# Side-chain replacements in a minibinder against an ASCH domain-containing protein

The binder covers a surface of helices and loops on an ASCH domain-containing protein from the Terrabacteria group, where glutamates lie among aromatic side chains. The 77-residue minibinder meets this surface mainly through its third and fourth helices and its C-terminal tail. All structures and binding changes are computed by a predictive model, not measured.

Target sequence: MNINVENYWKKFIKENKLNEKIIYTEHFYFGNTEEMANDLGKLVLNGTKKATSSLLKQYEIENENIPKVDQYSIVTDFKGNPKCIIKTTNVRFIKYKDMTFDICKLEGEDDNLESWKNKHYTFFKRIADENNFVFNEDLVIVFEEFKLVYK

Starting binder sequence: GVEDVLERAKNEKQREVLEDVVREAKEIGVEQMRVFLSLLLDAKERFGLSDKEYMEIRQIIRDFFKEQGSPPARLRI

Each mutant is made from and compared with the working design, the best so far, which is initially the starting binder.

## R58->Y

The R58->Y mutant is expected to be a much weaker binder. In helix 4, arginine hydrogen-bonds to the target's N131 and E130 backbone, whereas tyrosine only rests against N131. Losing these bonds probably contributes.

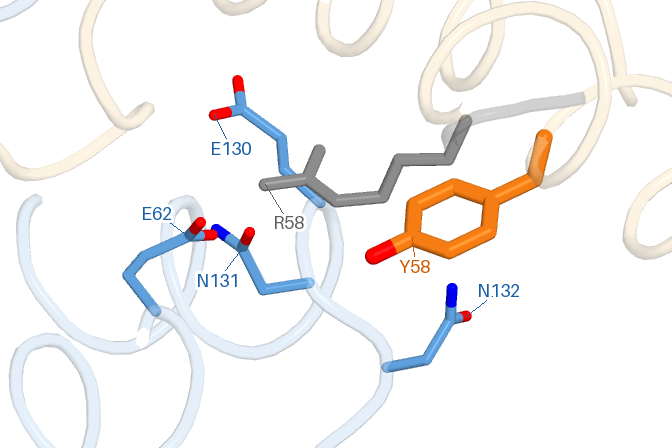
R58->Y near target E62, E130, N131 and N132, with the old side chain gray, the new one orange and target residues blue. Only one of the repeated predictions is pictured each time, with dashes for its possible hydrogen bonds; the description keeps to bonds found in a majority of the models.

## S38->W

With S38->W, predicted binding is essentially unchanged, and serine stays. This helix 3 position trades hydrogen bonds to target R126 for packing against the same residue, apparently an even exchange.

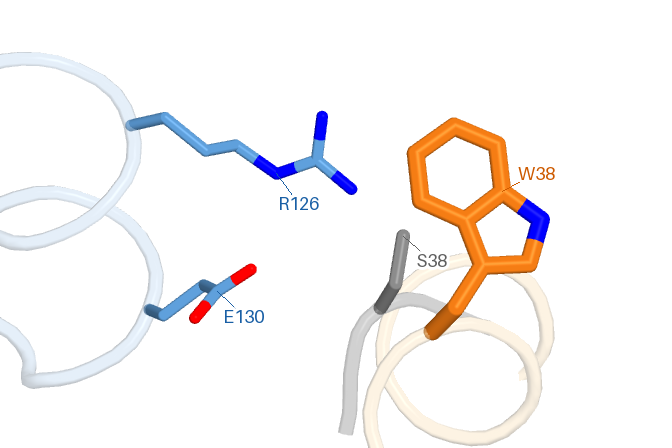
S38->W beside target R126 and E130.

## D42->E, R58->K and L75->M

Together, D42->E, R58->K and L75->M are expected to give a much weaker binder. Originally, binder D42 pairs with target R126, binder R58 bonds to target E130 and N131, and the tail's L75 lies against target F123 and I127. The mutant cannot be placed reliably, and no single replacement can be blamed.

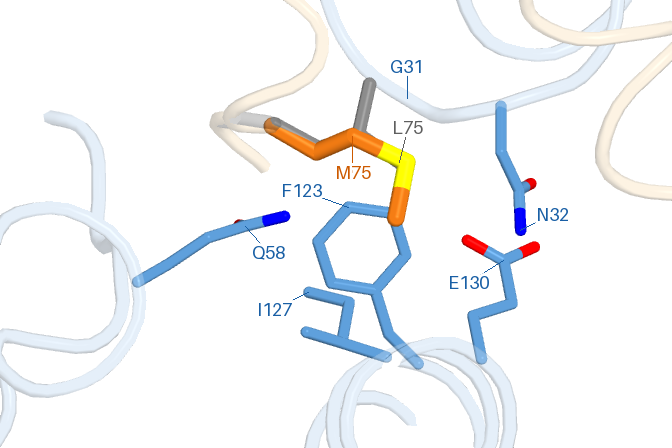
L75->M with target residues including Q58, F123 and I127.

## Q32->I, L41->I and D51->H

A weaker binder is expected from Q32->I, L41->I and D51->H. The binder's loop residue Q32 had bonded to the target's F78 backbone, its L41 had covered target R126, D129 and E130, and its D51 had grazed target N132. The binder shifts and none of the new side chains holds a contact, but their effects cannot be separated.

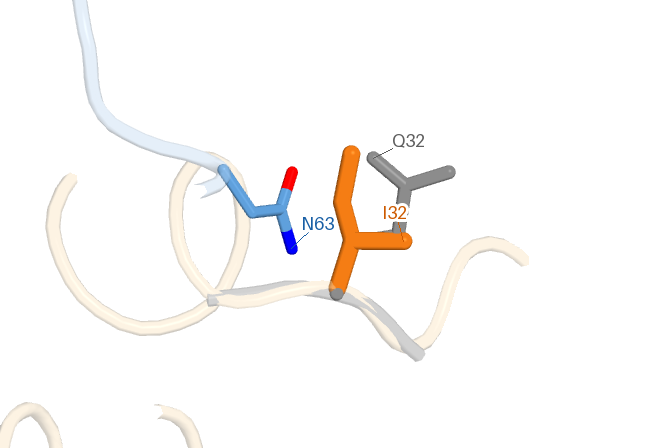
Q32->I near target N63, with the old binder superimposed on the new pose.

## A73->K

The replacement A73->K is expected to make a much weaker binder. This tail alanine only brushes target Q58 and E62. Lysine may be too large here despite the nearby acid, although the modelled complex is too uncertain to show a cause.

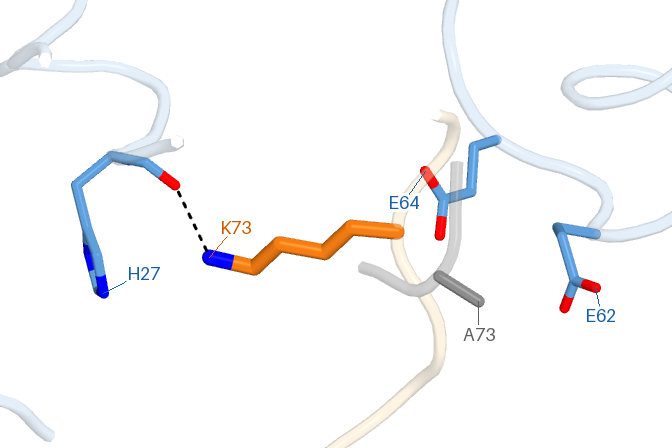
A73->K near target H27, E62 and E64.

## I77->E

The I77->E mutant is expected to bind about equally well and is not carried forward. The binder's last residue keeps its backbone hydrogen bonds to target K49, T52 and S53. Glutamate gives up packing against target K119 and F124 and approaches the like-charged E109, but touches M36 and bonds to H120. The backbone grip may explain this tolerance.

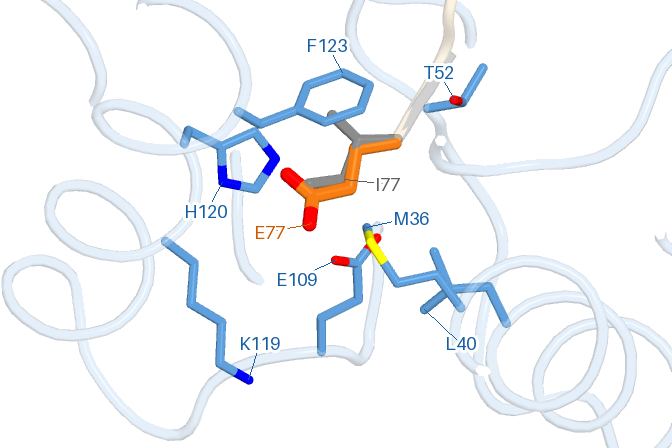
I77->E among target residues including M36, T52, E109, H120 and F123.

## Y54->D

A much weaker binder is expected with Y54->D. The helix 4 tyrosine lies against target E130 and hydrogen-bonds to its backbone. No dependable arrangement emerges for the mutant, but a short, negative side chain plausibly suits this acidic patch poorly.

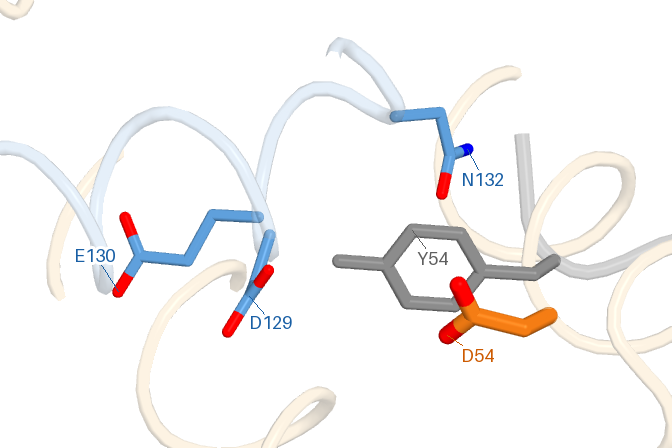
Y54->D near target D129, E130 and N132.

## R34->W

R34->W is expected to yield a much weaker binder. In helix 3, tryptophan preserves packing against target Y29 but loses the salt bridge to target E130. Tail contacts also change, with binder R74 parting from target E26, so the bulky ring may disturb the wider interface.

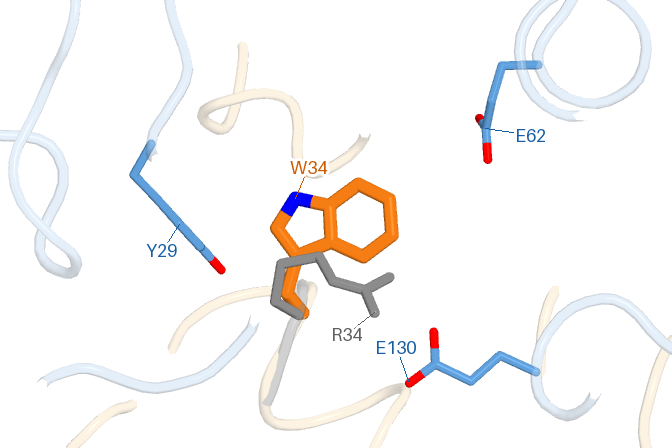
R34->W with target Y29, E62 and E130.

## Y54->L

The Y54->L mutant is expected to be a weaker binder. Leucine retains neither the packing nor the hydrogen bond with target E130, suggesting that hydrophobicity cannot substitute for the ring's reach and shape.

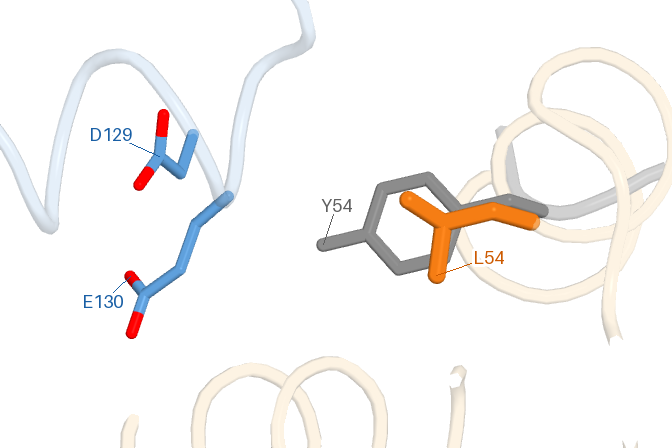
Y54->L beside target D129 and E130.

## R34->K, L41->F and Y54->F

Combining R34->K, L41->F and Y54->F is expected to give a stronger binder, which becomes the working design. Binder K34 still touches target Y29 without the bridge to E130, and binder F54 still lies against target E130 without the hydrogen bond. In helix 3, F41 meets target R126, D129 and E130 as leucine did. Its broader face may cover them better, but this mutant does not isolate that effect.

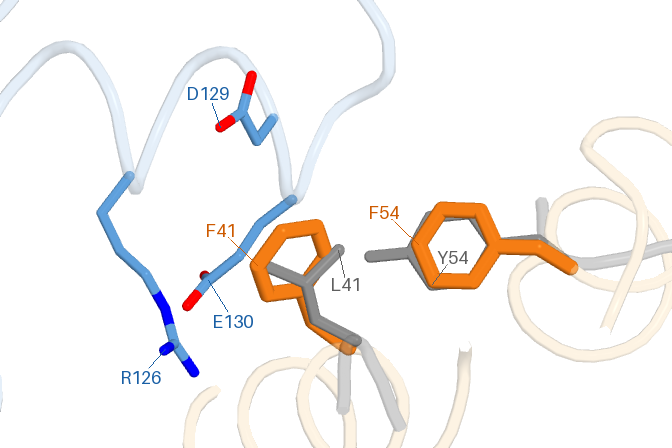
L41->F and Y54->F with target R126, D129 and E130.

## R62->H

With R62->H, the design is expected to be a weaker binder. The helix 4 arginine forms a salt bridge with target E62 and bonds to the target's I61 backbone. Histidine keeps only a hydrogen bond to target E62, probably because it is shorter and mostly uncharged.

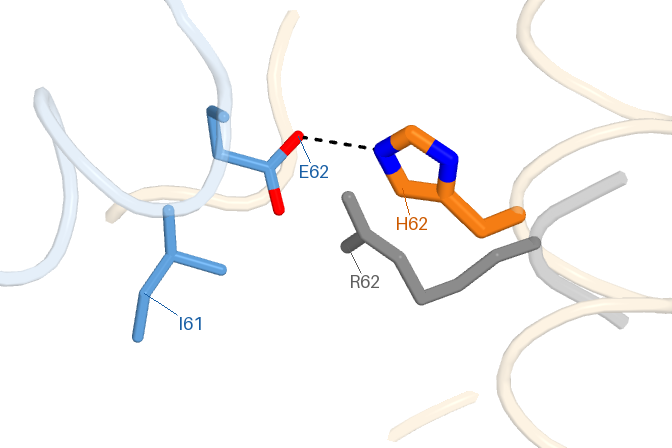
Binder R62->H beside target I61 and E62.

## K66->E

K66->E is expected to produce a weaker binder. The helix 4 lysine also pairs with target E62. Glutamate puts a negative charge beside that acid, likely turning attraction into repulsion.

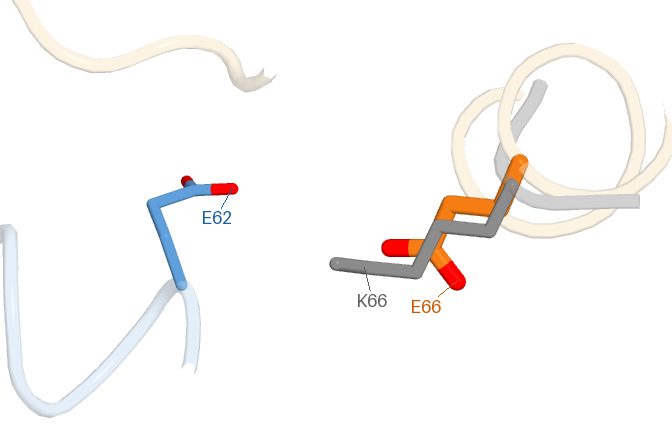
K66->E beside target E62.

## R74->I

The R74->I mutant is expected to be a stronger binder and becomes the working design. This tail position gives up salt bridges to target E26 and E64, keeps its packing against target Q58 and Y59, and now also touches E62. Binder R76 gains a hydrogen bond to target Y59. A compact hydrophobic fit seems to be worth more here than the charge pairs.

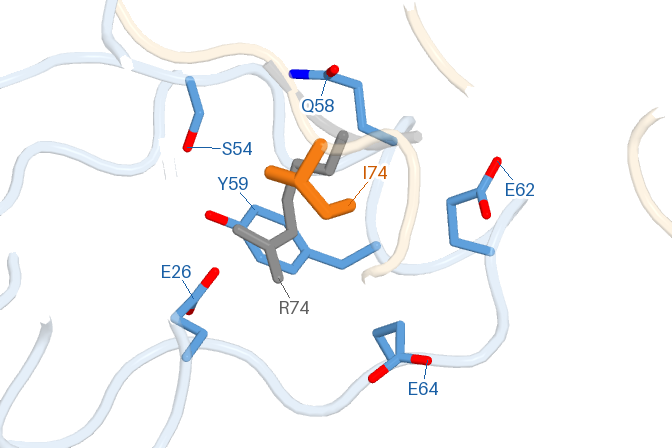
R74->I among target E26, S54, Q58, Y59, E62 and E64.

## F54->M, I74->K and R76->K

The mutant carrying F54->M, I74->K and R76->K is expected to be a much weaker binder. Binder M54 loses hold of target E130, and binder K74 leaves target Q58, Y59 and E62 for E26 and F28. Binder K76 preserves salt bridges to target E26 and E144 but not the bond to Y59. Any of these changes could contribute.

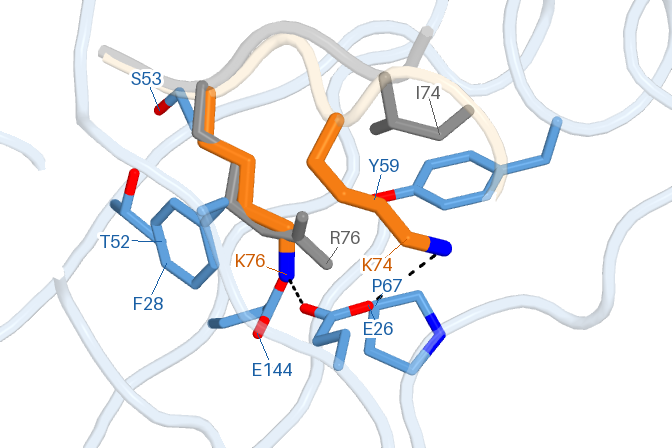
R76->K and I74->K with target residues including E26, F28, Y59 and E144.

## L37->K

A much weaker binder is expected from L37->K. The helix 3 leucine has no persistent target contact, while lysine reaches target E62 and N131. However, binder F54 loses its packing against target E130, and binder R76 its bond to target Y59. Leucine may support the binder's shape in a way the new polar contacts cannot repay.

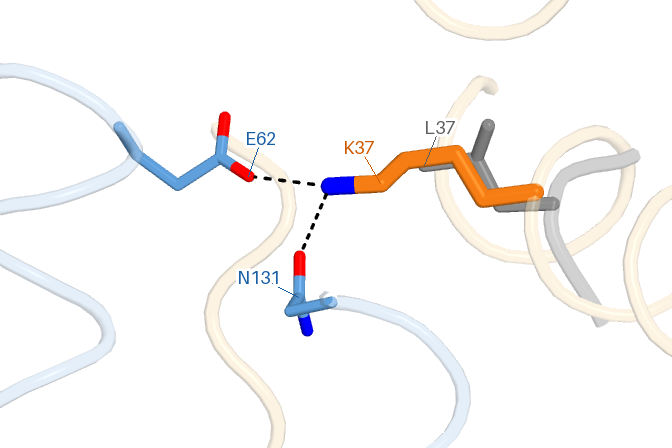
L37->K near target E62 and N131.

## I74->M

I74->M is expected to make a weaker binder. Methionine keeps contact with target Q58, Y59 and E62 and adds E64, but binder R76 no longer bonds to target Y59. The shorter, branched isoleucine may position the tail better.

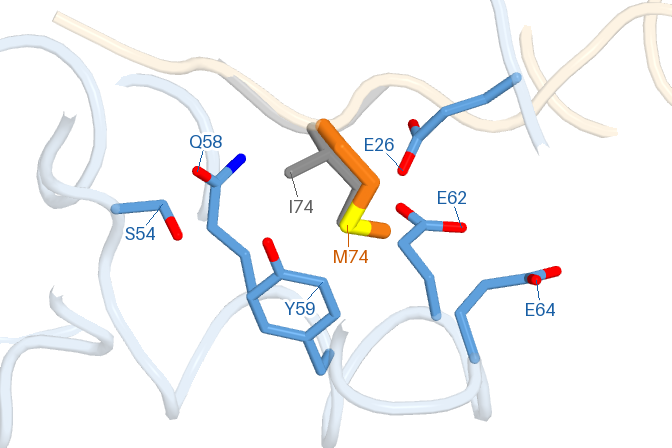
I74->M among target E26, S54, Q58, Y59, E62 and E64.

## F54->Y

With F54->Y, the mutant is expected to be a stronger binder and is kept. Tyrosine preserves the ring's packing against target E130 and restores the hydrogen bond to its backbone. This suggests that the earlier triple replacement gained in spite of Y54->F.

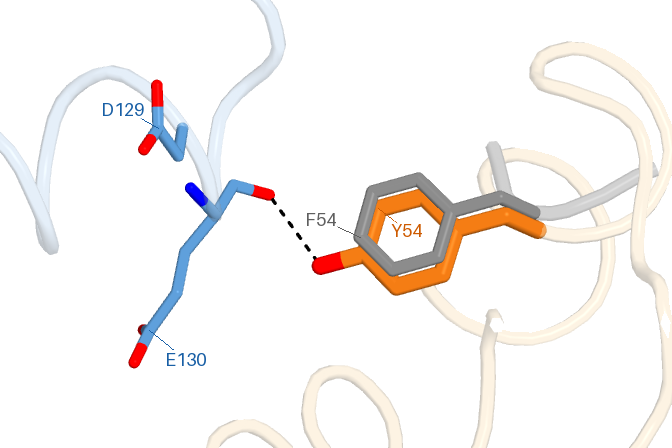
F54->Y beside target D129 and E130.

## The final design

The best design overall differs from the start by R34->K, L41->F and R74->I. It is expected to be a much stronger binder than the starting design, and its interface is predicted with confidence.

Final binder sequence: GVEDVLERAKNEKQREVLEDVVREAKEIGVEQMKVFLSLLFDAKERFGLSDKEYMEIRQIIRDFFKEQGSPPAILRI

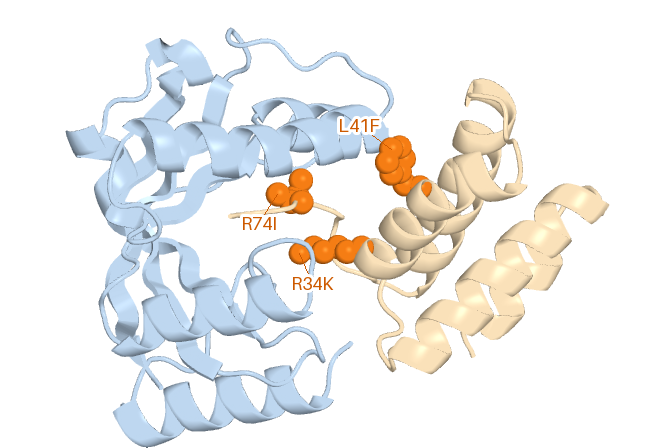
The final complex, with the target pale blue, the binder pale orange and side chains that differ from the start as orange spheres.

## What the target wants from a binder

Along the target helix bearing R126 to N131, the predictions favor aromatic packing supported by polar bonds. Binder position 54 does best with tyrosine, which offers both ring and hydroxyl, alongside the hydrogen bonds of binder R58 and the salt bridge of binder D42. The binder's F41 and K34 are favored as a pair, with their separate contributions unknown. Opposite target E62, long positive side chains are preferred at binder positions 62 and 66.

In the binder's tail, the predictions favor a compact, branched hydrophobic residue at 74 and alanine over lysine at 73. The best design retains L75 against target F123 and I127, and R76 against target E26, Y59 and E144. Binder position 77 appears to anchor largely through its backbone and accepts isoleucine or glutamate.

The predictions argue against acids at binder positions 54 and 66, losing the ring at 54, tryptophan at 34, tyrosine at 58 and lysine at 37. Even on this glutamate-rich surface, an added salt bridge does not by itself improve predicted binding.